# Building a Three-Helix Minibinder Against a DUF6933 Domain Protein

The target is a DUF6933 domain-containing protein from Desulfovibrionaceae, and the sequence shown may be a single domain of it.

Target sequence: MPYIGCTKKLLNELKVNDCAEQSDFRGLRGWHGNTFRLYRSKAVLLVNDQTRFAIFIPRLVKKDFSNFDPIFRDRFKEALEWTNADAGLVAKALLQCGGCTYGKTHNRSVLGTMNDMKQAIEHILWYKFDRLPKTPEEIRYVTMHLNKTPYQGKDLNKYVFAAVNMRQMLTEL

Starting binder sequence: MKEAIELLFNAMDFLYEVAETGKIDPEKVRKFMSKIEYYLNDMKDELNDFAIRELKKFYRVLRQLL

A model of the two together, with the target as the first chain:
């Protein structure tokens, strides 16, 4: 069951009144999320704490936030498939994503990565499309650029690639 | 700015392929580093803060491969 450390804006959109008890969850359980506008439309960015694997969800409307658990699972499945992860391992990972809990943020490093990713999304959309992505292929283009870009991990002298780290983590489930 | 963003995407693709294959072409590493140095030293006025930060990051990552 994923825990999503949500920014204040995201908690408000989800209408979360009783935050789940936060913890430094590992593996597929630990996530952070924020929300922001792109071209007057709402988007969500979700990042796995351990791997920095990103899920970018554009074109959200108010209704989508009222039933977000299936949106998370479906977009995570799609993002994993874009990394060419083994189908059996993808299925195994999704069994652990039956529902989400939502609470407060608790990791500045992940939040810093998410801010960098938000800026990257803005520049990718401007450079490539100058509009919101319209198709799954266009969303894949943006998402995979986030997951193929090096990010500074816990070791300040090392950089990690989210797609590589997520696939490796899946082999250890 | 457009060209700097294109350089970032090309360097990203290269670095990701190195991570996937473990194969490093030092001449290509140095070529990317030289292009990044050109932008950071000679074209900085045409870059915003995001591009400068990302070019510096990619440069450090590329250097670690040598």
């Amino acid at each position: 069951m994923p825990y999503i450390g949500c920014t204040k804006k995201l908690l408000n959109e989800l209408k979360v009144n009783d935050c789940a008890e936060q913890s430094d969850f590992r593996g597929l359980r630990g996530w952070h999320g924020n929300t922001f506008r792109l071209y007057r439309s709402k988007a969500v960015l979700l990042v796995n704490d351990q791997t920095r694997f990103a899920i970018f969800i554009p074109r959200l409307v108010k209704k989508d936030f009222s039933n977000f658990d299936p949106i998370f699972r479906d977009r995570f499945k799609e993002a994993l498939e874009w990394t060419n992860a083994d189908a059996g391992l993808v299925a195994k990972a999704l069994l652990q994503c039956g529902g989400c809990t939502y609470g407060k943020t608790h990791n500045r490093s992940v939040l810093g990565t998410m801010n960098d990713m938000k800026q990257a999304i803005e520049h990718i959309l401007w450079y490539k499309f100058d509009r919101l992505p319209k198709t799954p292929e266009e969303i894949r283009y943006v998402t995979m650029h986030l997951n193929k870009t090096p990010y500074q991990g816990k070791d300040l002298n090392k950089y990690v690639f989210a797609a590589v780290n997520m696939r490796q983590m899946l082999t250890e489930l | 700015m457009k060209e700097a963003i294109e350089l970032l995407f090309n360097a990203m693709d290269f670095l990701y392929e190195v991570a996937e294959t473990g194969k490093i072409d030092p001449e290509k590493v140095r070529k990317f580093m030289s292009k990044i140095e050109y932008y950071l030293n000679d074209m900085k006025d045409e870059l915003n803060d995001f591009a400068i930060r990302e070019l510096k990051k990619f440069y450090r990552v590329l250097r670690q491969l040598l």

Nothing here is measured at the bench: the structures and the effects on binding are all computational predictions.

## 1. L15->S/A51->V

The sequence containing L15->S/A51->V is predicted to bind the target more tightly than the starting design, so both substitutions carry forward. Position 15 is on the binder's helix 1, where leucine rests on the target's F161; the smaller, polar serine still reaches that ring. Position 51 is on helix 3. Alanine has no steady contact there, while valine makes a slight one with the target's H123. The binder's I5 also gains contact with the target's W126. The extra nonpolar surface of valine may help, but the two substitutions are not separated.

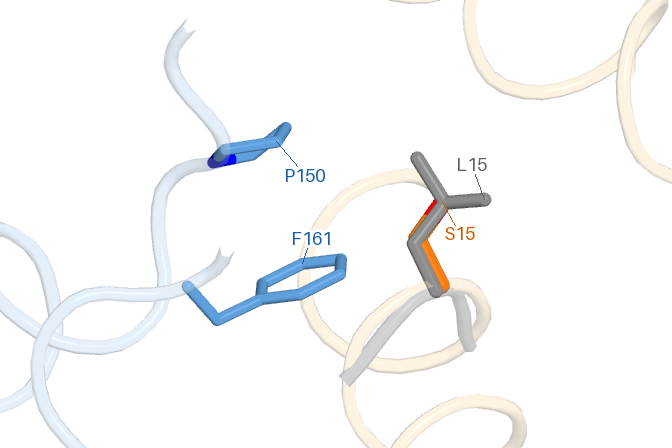
L15->S beside the target's P150 and F161, with the old side chain in gray, the new one in orange and the target's residues in blue. Dashes in these pictures mark polar contacts in a single prediction; some don't hold up in repeat predictions, and the text doesn't count them.

## 2. F9->L

The affinity of the F9->L variant, set against the working design, comes out ahead in the prediction, and leucine is kept. Position 9 is in the middle of the helix 1 contact surface. Phenylalanine lies against the target's I124, Y127 and H145, and leucine touches the same three. Around it, the binder's I5 gains H123, D13 gains a hydrogen bond to H145, and F50 gains D116, while M12 gives up K148 and T149. One inference is that a smaller nonpolar side chain keeps the greasy contact and leaves its neighbors more room to settle.

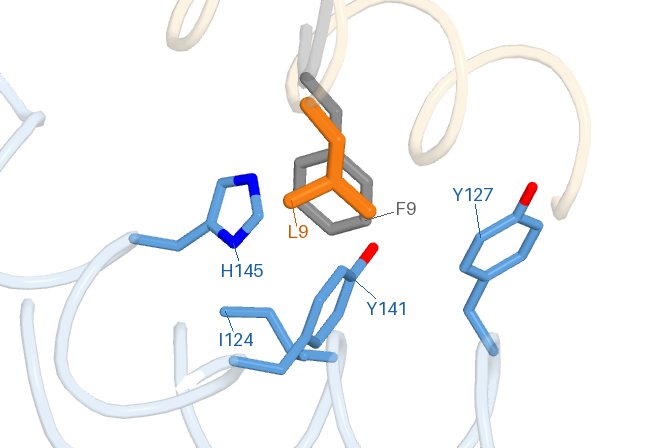
F9->L with the target's I124, Y127, Y141 and H145.

## 3. M12->W/Q64->R

Scoring M12->W/Q64->R suggests far poorer binding to the target, and the working design stays as it was. On helix 1, M12 touches the target's H145, and tryptophan touches only that residue too. Near the end of helix 3, Q64 lies against the target's Y159; arginine keeps this contact and adds a hydrogen bond to the backbone of L156. Elsewhere, the binder's F50 loses D116. The listed contacts do not account for so large a predicted drop. The bulk of tryptophan is a possible cause, but this pair cannot show which substitution is responsible.

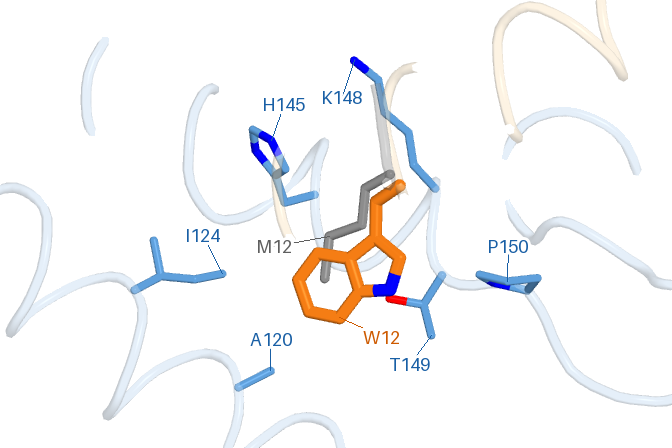
M12->W with the target's A120, I124, H145, K148, T149 and P150.

## 4. F50->Y/E54->Q

The sequence containing F50->Y/E54->Q is predicted to bind the target with about unchanged tightness, and it is not adopted. Both positions are on helix 3. F50 lies against the target's D116, Q119, A120 and H123. Tyrosine keeps the last three, loses D116 and gains a hydrogen bond to the backbone of A120. E54 has only a marginal contact with T149, and glutamine only a marginal one with D116. Tyrosine is still a large aromatic residue, which probably explains why so much of the contact survives.

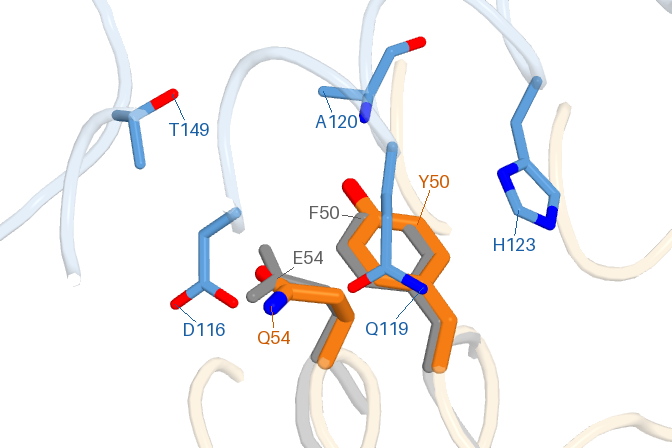
F50->Y and E54->Q with the target's D116, Q119, A120, H123 and T149.

## 5. D42->E/N48->S

The affinity of the D42->E/N48->S variant, set against the working design, comes out about even in the prediction, so the working design stands. D42 is on helix 2 and has no steady contact with the target, either as aspartate or as glutamate, which carries the same charge. N48 is in the loop before helix 3 and hydrogen-bonds to the target's H123. Serine, shorter but still polar, makes that bond as well, which fits the lack of predicted change.

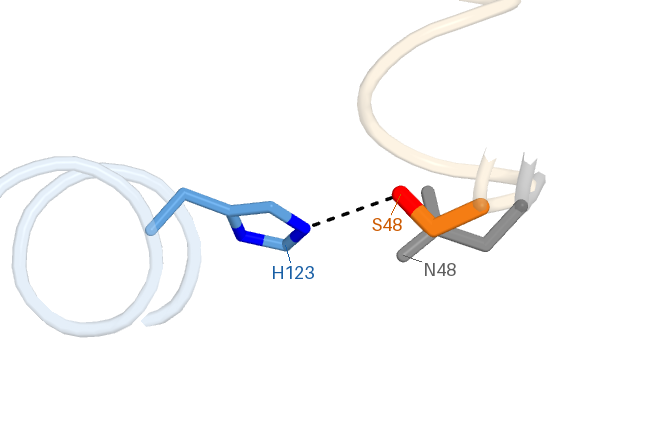
N48->S with the target's H123.

## 6. Y16->T/V61->A

Scoring Y16->T/V61->A suggests far poorer binding to the target, and neither substitution is kept. On helix 1, Y16 lies against the target's K148, F161 and A163 and hydrogen-bonds to R167. Threonine retains only K148. On helix 3, V61 touches P150 and Y159, and the smaller alanine still touches both. New contacts appear elsewhere, including a salt bridge from the binder's K57 to D116, but they do not rescue the prediction. The lost contacts point to the missing aromatic ring at position 16, though the trimmed valine may contribute.

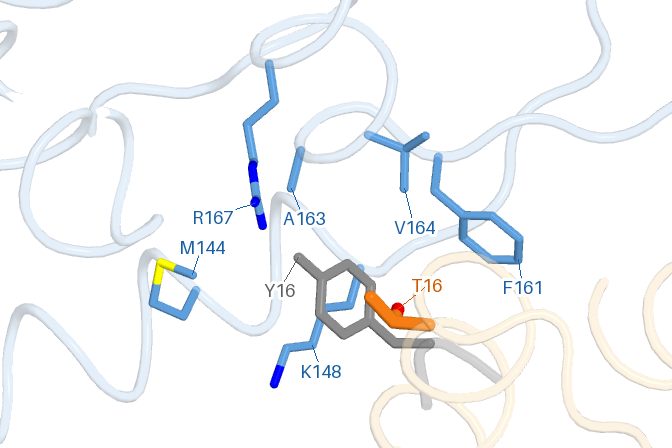
Y16->T with the target's M144, K148, F161, A163, V164 and R167.

## 7. E6->R/R53->F

The sequence containing E6->R/R53->F is predicted to bind the target with about unchanged tightness, and the working design is retained. On helix 1, E6 touches the target's Y127 and hydrogen-bonds to it; arginine keeps the touch but not the bond. On helix 3, R53 forms a salt bridge with the target's D116, which phenylalanine, having no charge, cannot do; it makes only a faint contact there. The binder's M12 meanwhile gains K148 and T149. These gains may offset the lost polar contacts, so neither loss can be called harmless by itself.

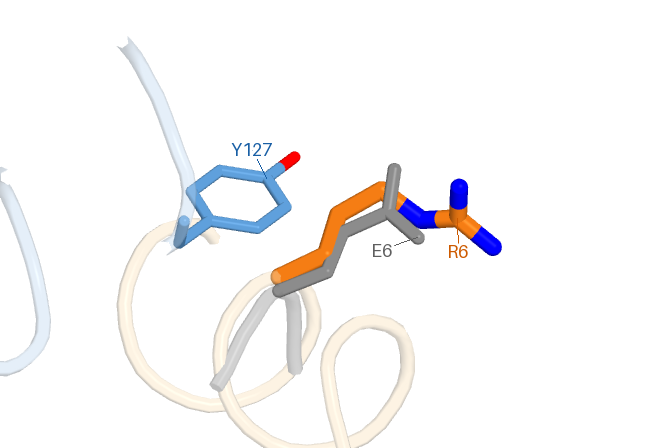
E6->R with the target's Y127.

## 8. K2->L/E6->A

The affinity of the K2->L/E6->A variant, set against the working design, comes out behind in the prediction, and the substitutions are dropped. Both positions are near the start of helix 1. K2 lies against the target's W126 and Y127, and leucine does the same. E6 touches Y127 and hydrogen-bonds to it; alanine keeps a touch but has no polar group to make the bond. Losing polar character at this edge may be costly, but the pair does not show which position matters more.

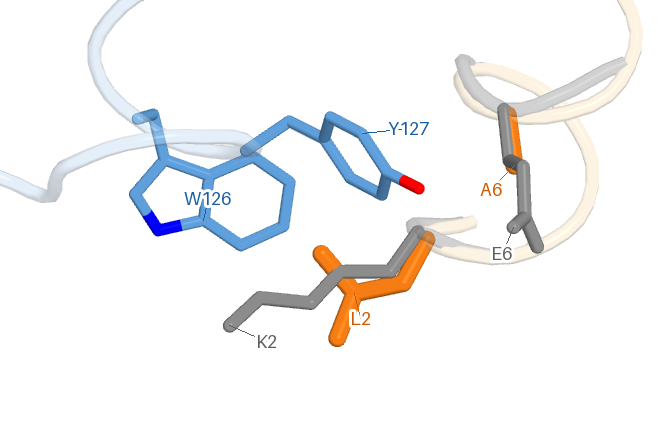
K2->L and E6->A with the target's W126 and Y127.

## 9. M12->W

Scoring M12->W suggests poorer binding to the target, and methionine stays. This is the tryptophan of step 3 without its partner. Here it touches the target's I124, H145 and T149, where methionine touches only H145, yet the prediction still falls. The binder's F50 again loses D116. More contacts therefore do not mean a better predicted fit; a wide, rigid aromatic group may simply suit this spot less well than flexible methionine. Tryptophan alone is enough for a predicted loss, though a smaller one than in the earlier pair.

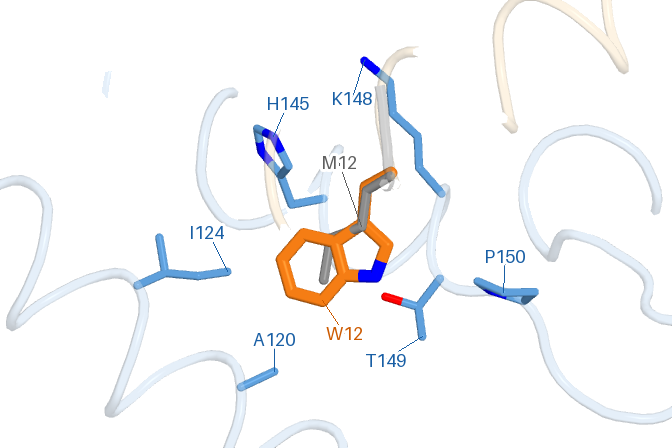
M12->W, as a single substitution, with the target's A120, I124, H145, K148, T149 and P150.

## 10. E6->D/F50->L

The sequence containing E6->D/F50->L is predicted to bind the target much more loosely, and the working design is unchanged. Aspartate at position 6 keeps both the contact and the hydrogen bond with the target's Y127. At position 50 the picture differs: phenylalanine lies against D116, Q119, A120 and H123, while leucine reaches only Q119. The loss of a broad aromatic side chain is the likelier reason, since tyrosine there holds most of these contacts in step 4. The two substitutions are still not tested apart.

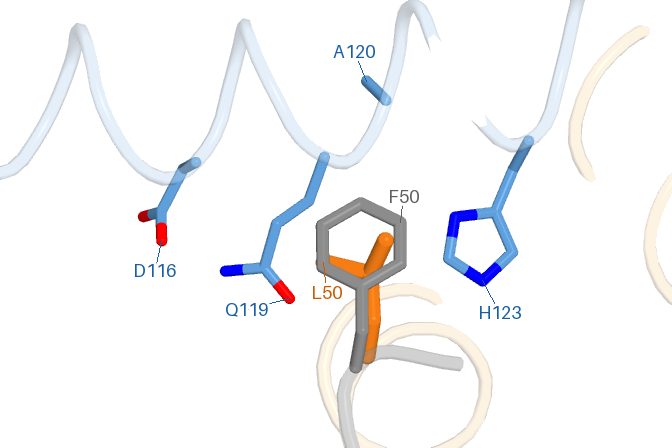
F50->L with the target's D116, Q119, A120 and H123.

## 11. Q64->R

The affinity of the Q64->R variant, set against the working design, comes out about even in the prediction, so glutamine remains for now. Q64 lies against the target's Y159. Arginine keeps that contact, adds N157, and hydrogen-bonds to the backbone of L156. The longer side chain reaches more of the target's loop, but the added contacts bring no clear predicted gain. This result also makes arginine an unlikely sole cause of the large loss in step 3.

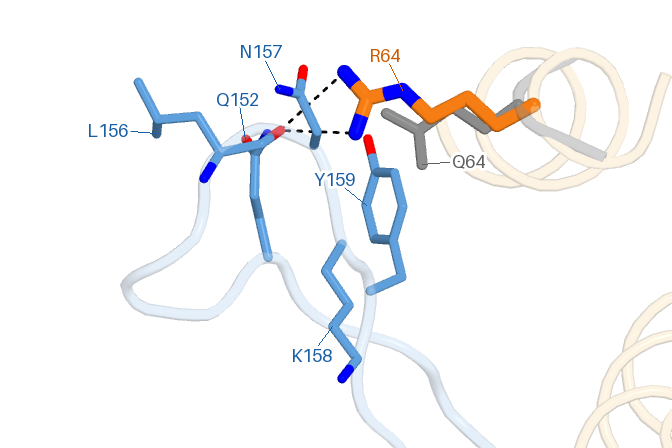
Q64->R with the target's Q152, L156, N157, K158 and Y159.

## 12. Y16->F/F50->Y

Scoring Y16->F/F50->Y suggests about unchanged binding to the target, and the working design stands. Phenylalanine at position 16 keeps K148, F161 and A163 and adds V164, but it has no hydroxyl and loses the hydrogen bond to the target's R167. Tyrosine at position 50 keeps Q119, A120 and H123. The binder's M12 also gains K148 and T149. Both positions stay aromatic, which may be why the prediction holds; at position 16, the ring appears to matter more than the hydroxyl.

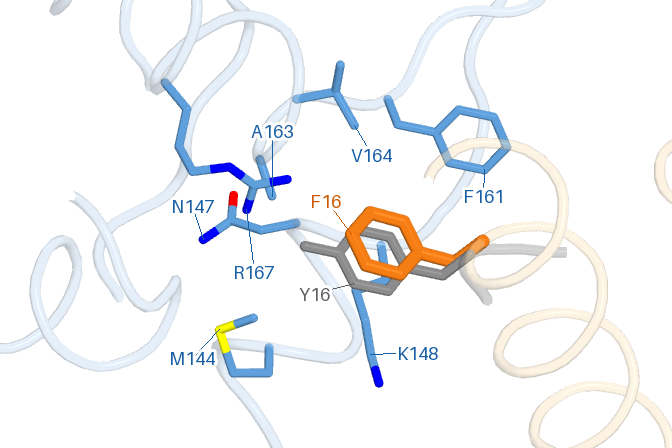
Y16->F with the target's M144, N147, K148, F161, A163, V164 and R167.

## 13. K2->H/I5->V

The sequence containing K2->H/I5->V is predicted to bind the target with about unchanged tightness, and it is not adopted. Histidine at position 2 still lies against the target's W126 and Y127 and adds a hydrogen bond to the backbone of Y127. I5 touches H123, W126 and Y127, but the shorter valine keeps only Y127. The polar gain may balance the nonpolar loss, though the pair leaves this open.

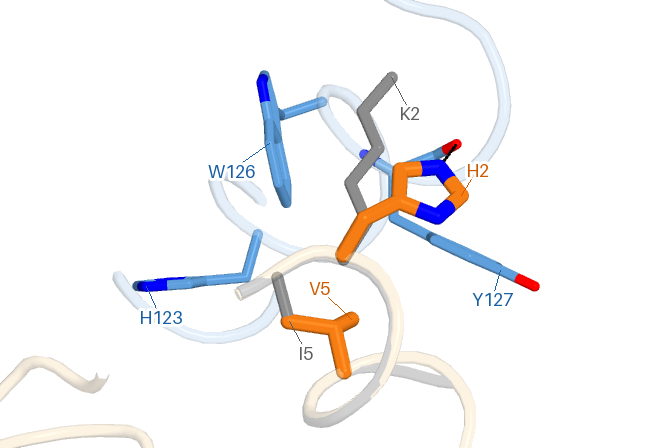
K2->H and I5->V with the target's H123, W126 and Y127.

## 14. F58->M/Q64->R

The affinity of the F58->M/Q64->R variant, set against the working design, comes out ahead in the prediction, and both substitutions are carried forward. On helix 3, F58 lies against the target's P150, and methionine does too. Arginine at position 64 keeps Y159 and adds N157. The binder's M12 gains T149, while S15 loses F161. Since arginine alone comes out about even in step 11, methionine may supply the gain, perhaps because it is flexible and still nonpolar. It is not tested alone, so a joint effect remains possible.

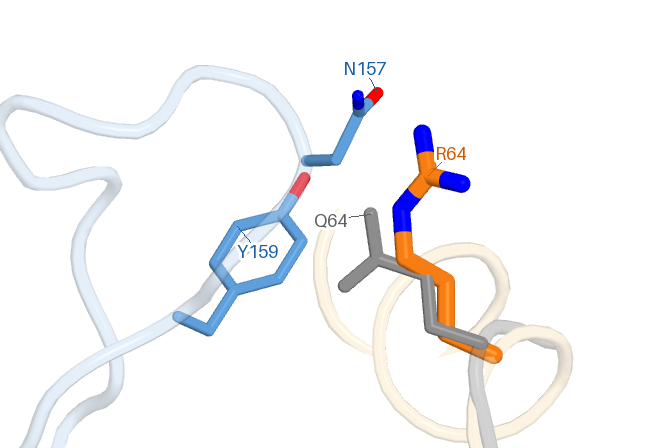
Q64->R with the target's N157 and Y159.

## 15. Y16->L/A19->G

Scoring Y16->L/A19->G suggests far poorer binding to the target, and the working design is kept. Leucine at position 16 holds K148 and F161 but loses A163 and the hydrogen bond to R167. A19, one turn further along helix 1, touches F161; glycine, with no side chain, makes no steady contact. On helix 3, K57 loses its hydrogen bond to the backbone of P150, and M58 loses its contact with P150. As in step 6, a nonaromatic residue at position 16 accompanies a large predicted loss, but glycine may share the blame.

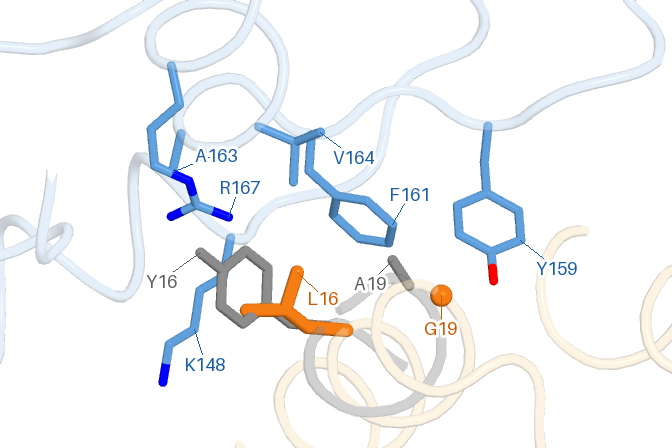
Y16->L and A19->G with the target's K148, Y159, F161, A163, V164 and R167.

## 16. D45->G/N48->T

The sequence containing D45->G/N48->T is predicted to bind the target with about unchanged tightness, and neither substitution is adopted. D45, on helix 2, has no steady contact with the target, and glycine has none either. Threonine at position 48 keeps the hydrogen bond to the target's H123, as serine does in step 5. A small polar side chain seems sufficient there. The binder's E6 loses its hydrogen bond to Y127 without a clear predicted penalty.

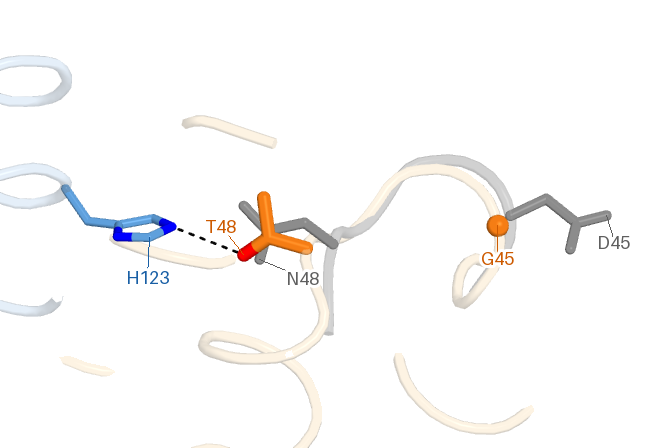
D45->G and N48->T with the target's H123.

## 17. I5->V

The affinity of the I5->V variant, set against the working design, comes out about even in the prediction, and isoleucine stays. Valine keeps the target's H123 and Y127 but loses W126. It is slightly smaller and equally nonpolar, so the modest change in contact fits the result. Position 5 appears to tolerate either residue.

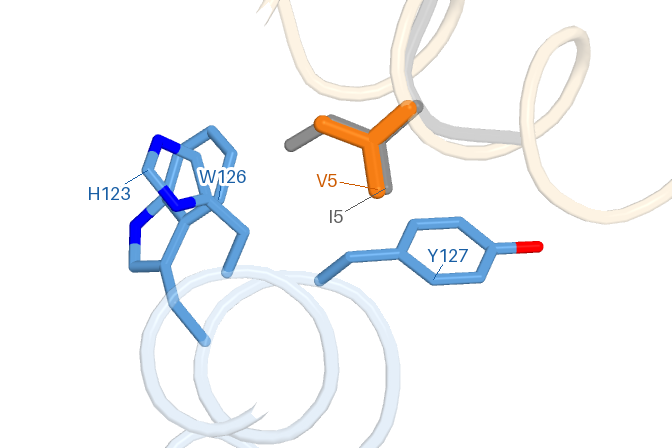
I5->V with the target's H123, W126 and Y127.

## 18. F50->Y

Scoring F50->Y suggests about unchanged binding to the target, and phenylalanine remains. Both residues lie against the target's Q119, A120 and H123, consistent with a need for an aromatic ring. Elsewhere, M12 loses H145 and D13 loses its salt bridge with K148, yet the prediction does not clearly move.

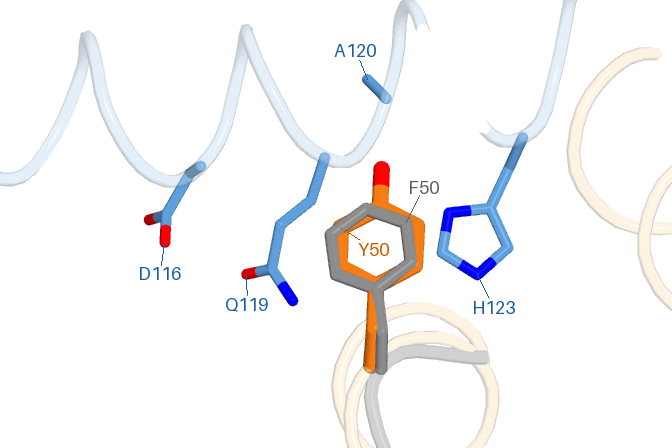
F50->Y with the target's D116, Q119, A120 and H123.

## The final design

The best design is the one reached in step 14. It differs from the start by L15->S, A51->V, F9->L, F58->M and Q64->R, and is predicted to bind far better.

Final binder sequence: MKEAIELLLNAMDFSYEVAETGKIDPEKVRKFMSKIEYYLNDMKDELNDFVIRELKKMYRVLRRLL

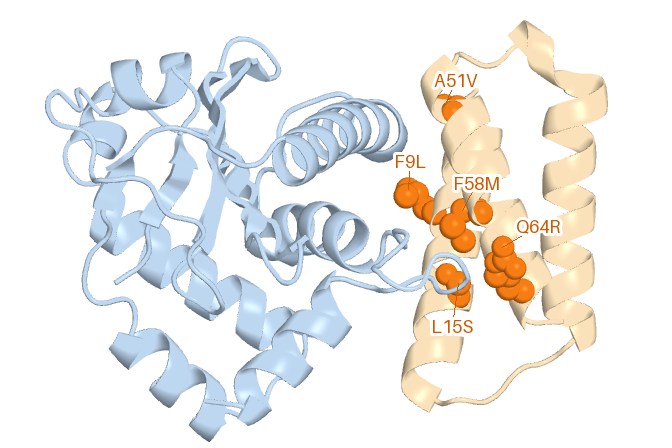
The whole final complex, with the target in pale blue, the binder in pale orange and the side chains that differ from the start as orange spheres.

## What this target wants from a binder

The predictions favor a binder that lays helices 1 and 3 across the target, with nonpolar and aromatic side chains at the center and polar ones around them. On helix 1, position 16 favors an aromatic ring: phenylalanine is tolerated, while threonine and leucine each accompany large losses, always beside a second substitution. Position 9 favors leucine over phenylalanine, and position 5 accepts isoleucine or valine. Position 12 favors methionine; tryptophan is the clearest substitution to avoid, because it fares worse even alone.

On helix 3, position 50 favors phenylalanine or tyrosine against Q119, A120 and H123, and leucine is a likely mistake. Methionine at 58, against P150, and arginine at 64, near N157 and Y159, do well together. In the loop, position 48 needs only a small polar residue that can bond to H123.

Charged and polar contacts at the rim are harder to rank. Position 6 and the salt bridge from R53 to D116 can change without a clear predicted loss in some combinations, while removing polar groups at positions 2 and 6 together is unfavorable. Above all, a count of contacts is a poor guide here: the predictions reward side chains of suitable size and character more than those that simply touch more of the target.